Target, the cytochrome b5 heme-binding domain of mouse membrane-associated progesterone receptor component 2: DFSLEQLRQYDGARTPRILLAVNGKVFDVTKGSKFYGPAGPYGIFAGRDASRGLATFCLDKDALRDEYDDLSDLNAVQMESVREWEMQFKEKYDYVGRLL

Starting nanobody, numbered sequentially rather than by an antibody scheme: QVQLQESGGGLVQAGGSLRLSCAASGGSFNLNTLAWFRQAPGKAREFAAGIKQLRRTYDYEDSVKGRFTISRDNAKNTMYLQMNSLKPEDTAVYYCAADKDLDDNPLSDPSLYDYWGKGTQVTVSS

Structure prediction before any mutation:
Amino acid sequence: DFSLEQLRQYDGARTPRILLAVNGKVFDVTKGSKFYGPAGPYGIFAGRDASRGLATFCLDKDALRDEYDDLSDLNAVQMESVREWEMQFKEKYDYVGRLL
Amino acid sequence: QVQLQESGGGLVQAGGSLRLSCAASGGSFNLNTLAWFRQAPGKAREFAAGIKQLRRTYDYEDSVKGRFTISRDNAKNTMYLQMNSLKPEDTAVYYCAADKDLDDNPLSDPSLYDYWGKGTQVTVSS
């Protein structure tokens, strides 16, 4: 399991391993470094909780939180989107633990 | 299973406007890549307009640029194509298409899209 601070270390820059969280679950997206690496279009999610950004279709820094994001302000459509993104990541990438 | 349903087609005089809708059902709310294609009689299906939502990338076929506007209402899970200044050459069956993948493939590539509607006829008379 990972705290947000532990997760931040796995950003493909500090280490070659890239982790991100979706819906409280941490995935190893290292094999997707074309997309999630420092030069990739989704690199802002590397080492971060990507749930809000994916749910709102937003790559701005404002979609990222420095503290645990319980997503309590998302509406039902957005929360279902988070669950759909989680399933897509489970199919493509290795689940490696929970976000604390 | 994602199902796409177009509406809003019809007969319109040249210079007129139509707004097409594409409603998605089947519980999918993470459709990142959305497009409209069209097929005129006796011709191949061709790209008209598309959007990659997360990257906020929009693309339009040159002949519709400035006249057509693609948009998305995520709360209704519906995509729109506003068609203004219509010309007889715009006459076609218009298809909506969607995909969930976060890839970098061009919007104009029909092989990108896993989900297609059945089409709606647009006829522009002179």
């Amino acid at each position: 399991d990972f705290s947000l601070e532990q997760l931040r270390q796995y950003d493909g820059a500090r280490t070659p391993r890239i982790l991100l969280a979706v819906n409280g679950k941490v995935f190893d997206v290292t094999k997707g470094s074309k997309f999630y690496g420092p030069a990739g279009p989704y690199g802002i999610f590397a080492g971060r909780d990507a749930s809000r950004g994916l749910a709102t279709f937003c790559l701005d820094k404002d979609a990222l939180r420095d503290e645990y994001d319980d997503l309590s302000d998302l509406n039902a459509v957005q929360m279902e989107s988070v669950r759909e993104w989680e399933m897509q990541f489970k199919e493509k990438y290795d689940y490696v633990g929970r976000l604390l | 299973q994602v199902q796409l349903q177009e509406s809003g087609g019809g007969l319109v005089q040249a210079g007129g406007s139509l707004r097409l809708s594409c409603a998605a059902s089947g519980g999918s709310f993470n459709l990142n890549t959305l497009a409209w294609f069209r097929q005129a009689p006796g011709k191949a299906r061709e790209f008209a307009a598309g959007i990659k939502q997360l990257r906020r990338t929009y693309d339009y076929e040159d002949s519709v640029k400035g006249r057509f506007t693609i948009s998305r209402d995520n709360a209704k899970n519906t995509m729109y194509l506003q068609m203004n200044s219509l010309k007889p050459e715009d006459t076609a069956v218009y298809y909506c298409a969607a995909d969930k993948d976060l890839d970098d493939n061009p919007l104009s590539d029909p092989s990108l899209y896993d989900y297609w509607g059945k089409g709606t006829q647009v006829t522009v008379s002179s």

All structures and binding outcomes here are computed predictions, not measurements.

## Mutant 1

What does D104->G do in the binder's CDR3? The mutant underperforms the starting design in silico and has no reliable binding pose. The aspartate only grazes the target's F35, so lost contact explains little, though glycine may loosen the loop.

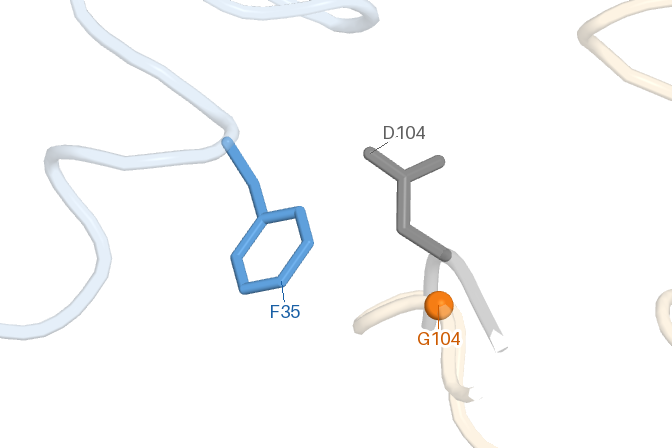
D104->G near the target's F35, with the old side chain in gray, the new one in orange and target residues in blue. Each close-up shows one of several predicted models, with close polar atoms joined by dashes; the discussion ignores those that don't recur across predictions.

## Mutant 2

How does the binder take N32->I in CDR1 with L102->V in CDR3? It underperforms badly in silico, with no dependable pose. N32 only brushes the target's F57 and W85, whereas L102 rests against target Y42 and W85 and hydrogen-bonds to Y42 through its backbone. The shorter valine may not reach those rings, but either mutation could be responsible.

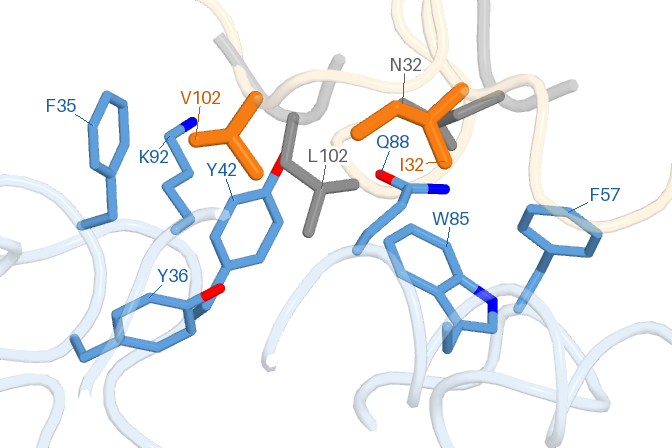
L102->V and N32->I with target residues including Y42, F57 and W85.

## Mutant 3

What follows from L54->G and R55->Y in CDR2? The pair heavily underperforms in silico, and its placement is uncertain. The binder's L54 nestles among the target's Y42, F57, C58 and L59, while R55 lies against target P41 and Y42. Glycine probably leaves that hydrophobic patch uncovered, although the tyrosine's share is unknown.

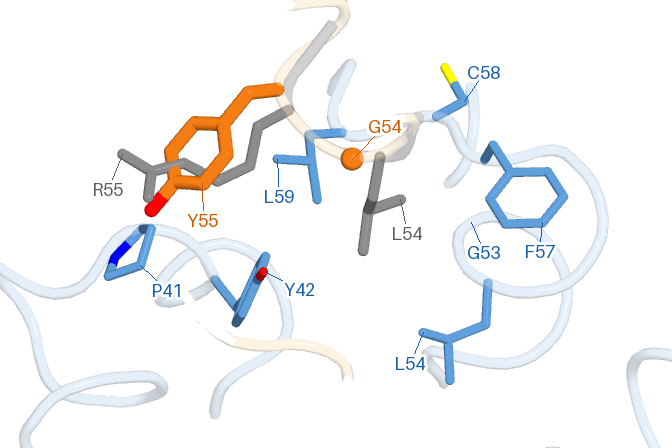
L54->G and R55->Y, laid onto the earlier design's pose, with target P41, Y42, F57, C58 and L59.

## Mutant 4

How do two isoleucines fare, N30->I in CDR1 and L102->I in CDR3? In silico they underperform by a wide margin, yielding no trustworthy pose. N30 sits against the target's E84 and W85, with a backbone hydrogen bond to E84, and L102 touches the same tryptophan. Isoleucine branches close to the backbone and might fit poorly at either site.

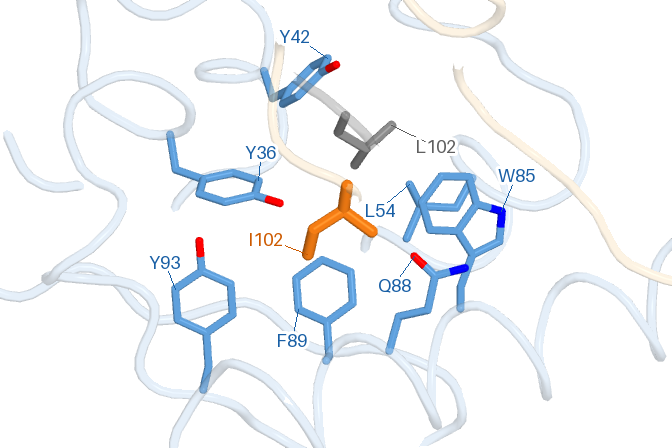
L102->I with target residues including Y36, Y42, W85 and F89.

## Mutant 5

What happens with N32->K alone? This CDR1 mutant greatly underperforms in silico and finds no convincing pose. The asparagine makes only glancing contact with the target's F57 and W85, so the likely trouble is what lysine adds: length and charge beside aromatic rings.

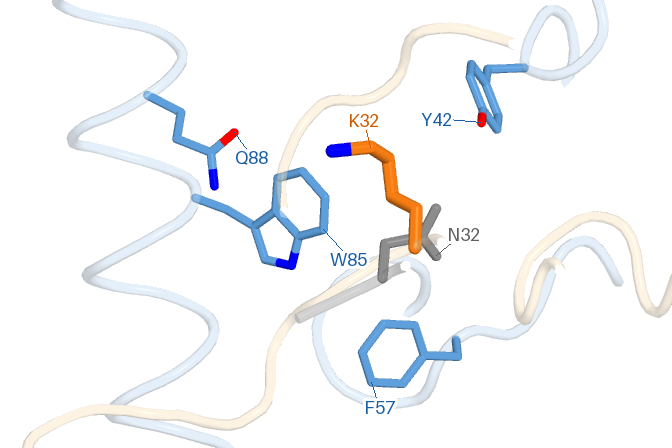
N32->K with the target's Y42, F57, W85 and Q88.

## Mutant 6

What comes of L54->I in CDR2 with D101->F in CDR3? The mutant underperforms in silico. Isoleucine keeps the target's Y42, F57 and L59 but loses C58. D101 only skims target Q88 and K92, while the phenylalanine leans on E91 and K92, without a charge to complement the lysine.

Elsewhere, the binder's N30 gains contact and a hydrogen bond with target S81, and framework R72 reaches target F57, but binder F29 leaves target V77, E80 and S81. Neither mutation can be singled out.

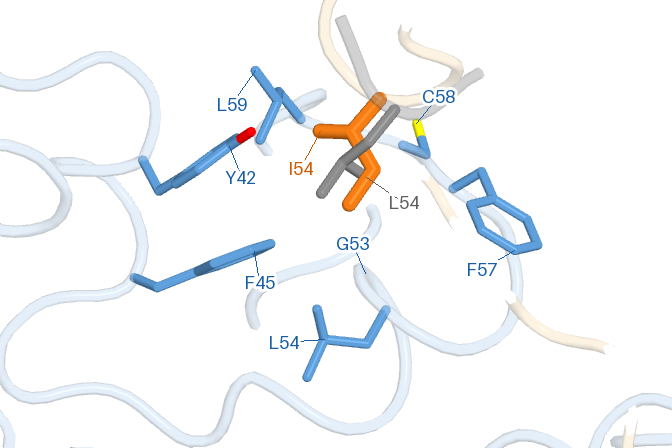
L54->I with target residues including Y42, F57, C58 and L59.

## Mutant 7

How do the CDR3 neighbors L102->M and D103->N perform? They underperform sharply in silico, and the model cannot place the binder with confidence. Flexible methionine may match the target's Y42 and W85 less well than leucine does. However, D103, lightly touching target F35 and Y42, also loses its charge, so the cause stays open.

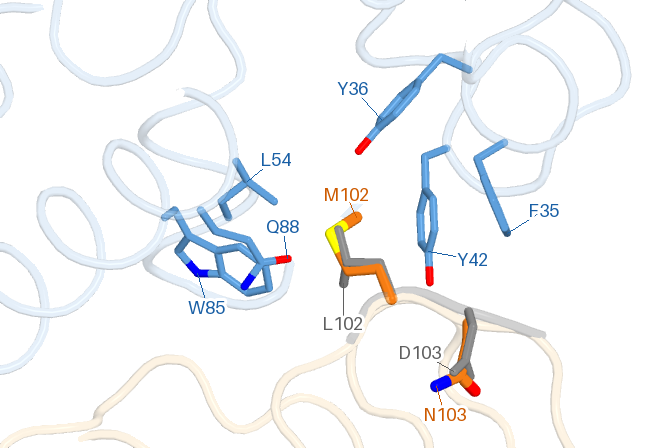
L102->M and D103->N with target residues including F35, Y42 and W85.

## Mutant 8

What if CDR1 takes F29->W and N30->G? The result underperforms in silico and lacks a reliable pose. F29 lies along the target's V77, E80 and S81, and both original residues hydrogen-bond to target E84 through their backbones. A larger ring beside a flexible glycine could disturb those bonds.

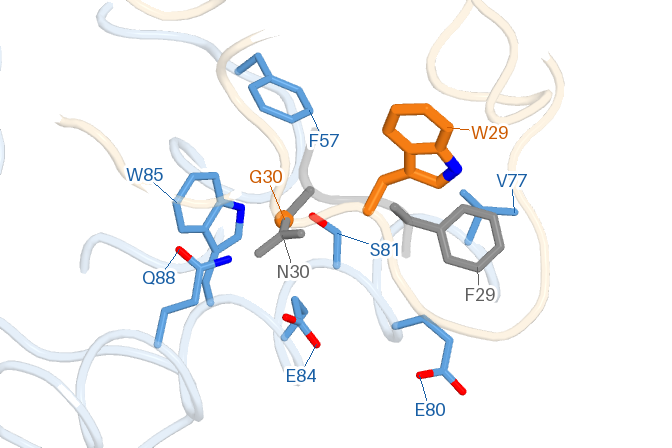
F29->W and N30->G with target residues including V77, E80, S81, E84 and W85.

## Mutant 9

Where do K100->H and D104->L in CDR3 lead? This mutant underperforms severely in silico, with no settled pose. K100 only brushes the target's W85 and Q88, as D104 does target F35. Such light contacts do not explain so large a drop.

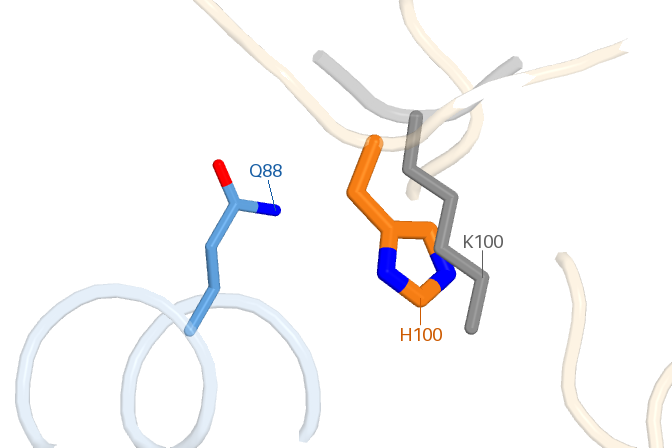
K100->H beside the target's Q88.

## Mutant 10

What does L102->F do by itself? It underperforms by a long way in silico, leaving the binding pose in doubt. Leucine's place against the target's Y42 and W85 may be too tight for a rigid ring. Together with the earlier paired mutations here, this suggests that shape matters as well as hydrophobicity.

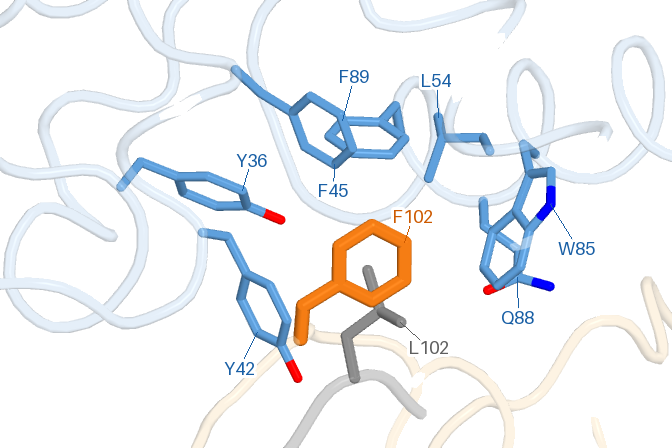
L102->F with target residues including Y36, Y42, W85 and F89.

## Mutant 11

And N30->H on its own? The mutant underperforms in silico, and no dependable pose emerges. Histidine can hydrogen-bond, but its ring may not fit as asparagine's compact amide does against the target's E84 and W85.

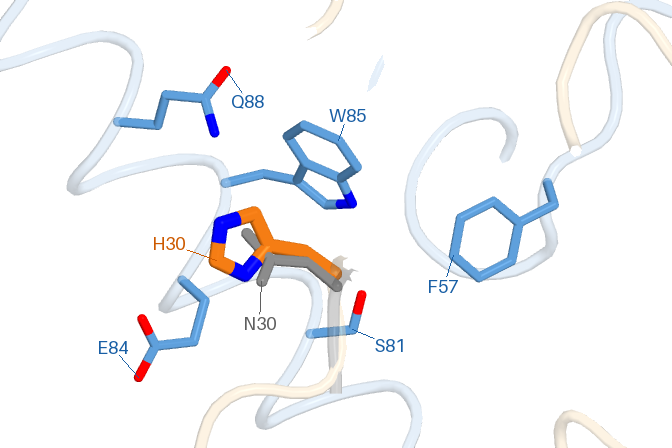
N30->H with target residues including S81, E84 and W85.

## Mutant 12

What is the effect of R55->L in CDR2? It outperforms the starting design in silico and becomes the best design so far. Leucine meets the same target residues as arginine, P41 and Y42, whose rings plausibly prefer an uncharged, nonpolar partner. The binder's F29 also gains contact with target E84, and binder N32 with target W85, although L102 loses its backbone hydrogen bond to target Y42.

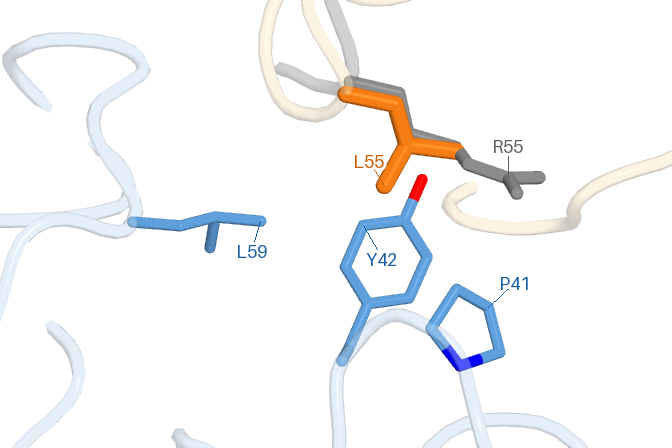
R55->L with the target's P41, Y42 and L59.

## Mutant 13

With L55 in place, how does N30->F fare? In silico it falls far short, underperforming the best design so far. Phenylalanine touches the target's S81, E84 and W85, but binder positions 28, 29 and 30 all lose their backbone hydrogen bonds to E84, and F29 slips off S81. The ring seems to displace CDR1, consistent with a site suited to asparagine's size and polarity.

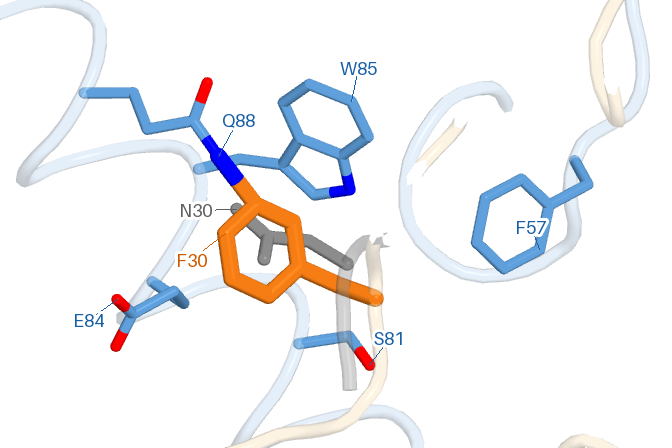
N30->F with target residues including S81, E84 and W85.

## Mutant 14

What does D103->G change in CDR3? It performs about level with the best design so far in silico and is not kept. D103 now rests on the target's F35 and hydrogen-bonds through its backbone to target Y42, whereas glycine only grazes them.

Other changes may cancel out. The binder's L102 regains its bond to target Y42, D104 forms a salt bridge with target K34, and N32 meets target F57. Meanwhile, binder F29 loses contact with target E84, K100 its backbone bond to target Q88, and D101 its salt bridge to target K92.

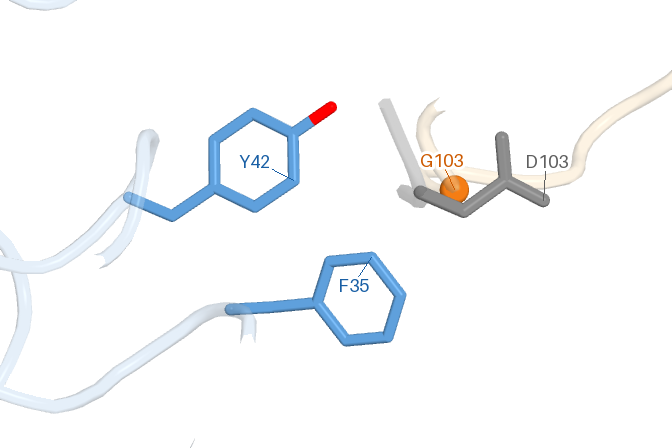
D103->G with the target's F35 and Y42.

## Mutant 15

What about L55->R together with D103->N? The combination underperforms in silico. Arginine still meets the target's P41 and Y42, and asparagine preserves the aspartate's contacts with target F35 and Y42, so the contacts offer no explanation. Undoing the mutation from mutant 12 could account for the drop, though D103->N may contribute.

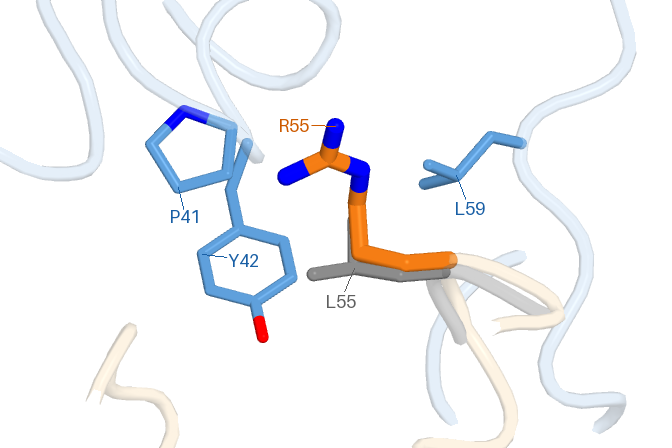
L55->R with the target's P41, Y42 and L59.

## Mutant 16

How does CDR1 respond to S28->F? In silico the mutant roughly matches the best design so far, which stays unchanged. Serine's backbone hydrogen bond to the target's E84 gives way to a faint contact, suggesting that this particular bond is dispensable.

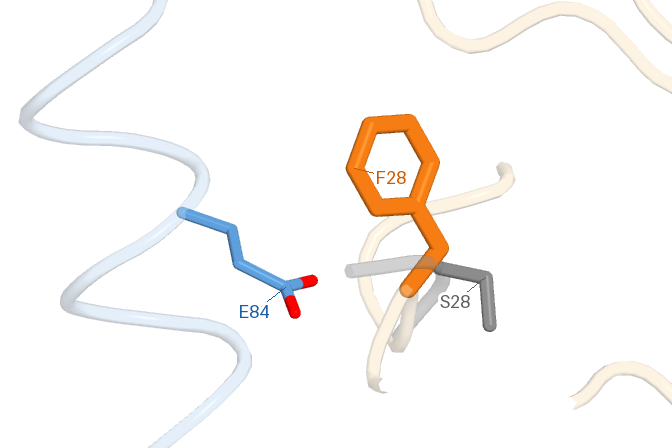
S28->F beside the target's E84.

## Mutant 17

What results from L54->Y in CDR2 and D104->N in CDR3? The mutant strongly underperforms in silico, without a credible pose. Tyrosine may be too large and polar for leucine's seat among the target's Y42, F57, C58 and L59. D104 only skims target K34, F35 and P41, but losing its charge could matter too.

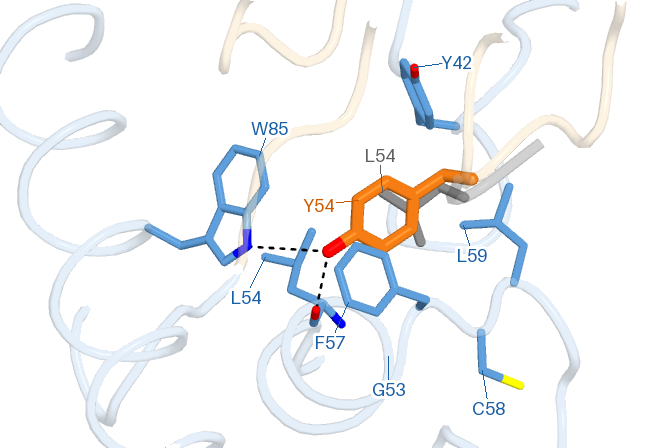
L54->Y with target residues including Y42, F57, C58 and L59.

## Mutant 18

How do F29->G in CDR1 and K52->R in CDR2 work together? They outperform the best design so far in silico, and both are carried forward. Glycine gives up the ring's contacts with the target's V77, E80, S81 and E84 but keeps the backbone hydrogen bonds to S81 and E84. R52 brushes target Y42, where lysine had no lasting contact.

The binder's N30 also gains a hydrogen bond to the backbone of target E84, N32 bonds to target Y42, and L102 reaches target Y36. Removing the ring may let the loops settle, but the credit cannot be divided.

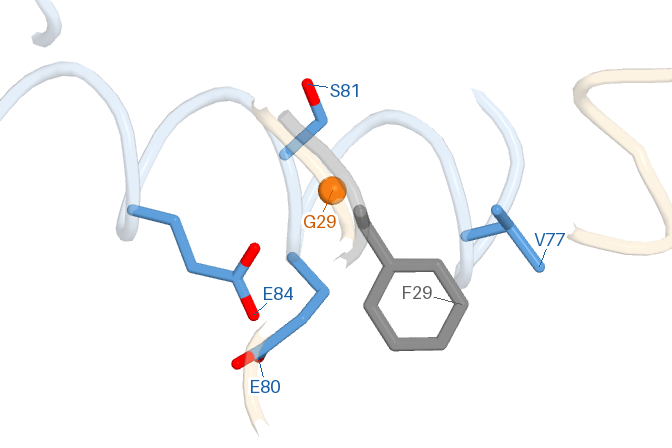
F29->G with the target's V77, E80, S81 and E84.

## Mutant 19

What do S28->A in CDR1 and R56->K in CDR2 bring? This mutant outperforms the best design so far in silico and replaces it. Alanine just grazes the target's E84, as serine now does. Lysine gives up arginine's salt bridge to target D60 and only brushes target F57. These contacts do not explain the gain, and neither mutation is tested alone.

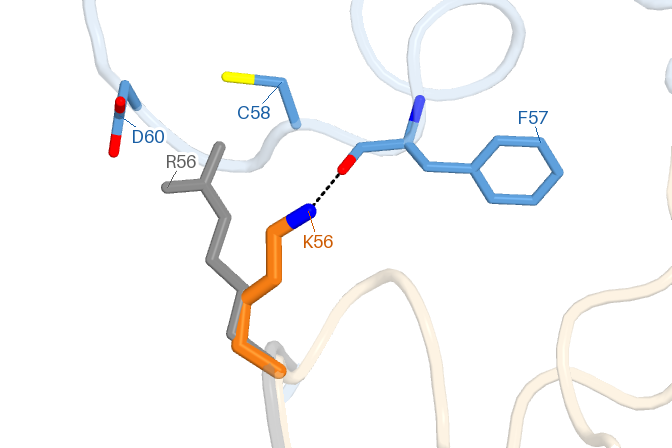
R56->K with the target's F57, C58 and D60.

## What this target wants

The best design overall carries S28->A, F29->G, K52->R, R55->L and R56->K, and far outperforms the starting design in silico, with a confidently predicted interface.

Its sequence: QVQLQESGGGLVQAGGSLRLSCAASGGAGNLNTLAWFRQAPGKAREFAAGIRQLLKTYDYEDSVKGRFTISRDNAKNTMYLQMNSLKPEDTAVYYCAADKDLDDNPLSDPSLYDYWGKGTQVTVSS

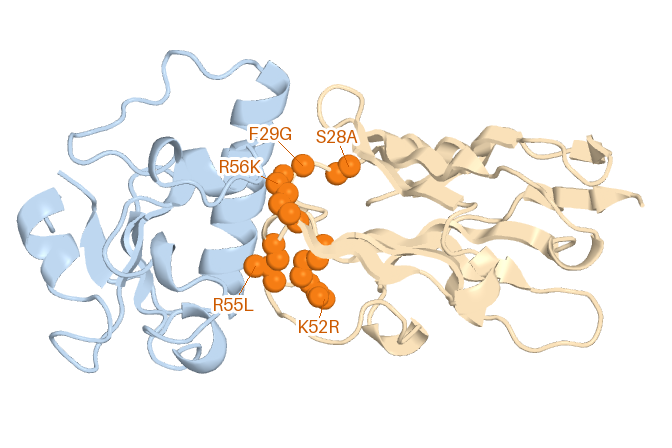
The final complex, with the target in pale blue, the binder in pale orange and side chains that differ from the start as orange spheres.

The predictions favor leucines against the target's aromatic surface. The binder's L54 covers target Y42, F45, F57 and L59, its L55 covers target P41 and Y42, and its L102 sits among target Y36, Y42, W85 and F89. Binder Q53 and framework N74 also rest on target F57.

Around this core, they favor small or polar residues in CDR1. The binder's G29 bonds through its backbone to target S81 and E84, N30 bonds to E84 and leans on W85, and N32 bonds to target Y42. In CDR3, K100's backbone bonds to target Q88, D101 pairs with target K92, and D104 touches target P41. D103 meets target F35 and Y42, though positions 103 and 28 each tolerate some change.

The clearest things to avoid are rings at binder positions 30 and 102, lysine at 32, glycine at 104 and a return to arginine at 55. Replacing the binder's L54 also looks unfavorable, although that evidence comes only from paired mutations.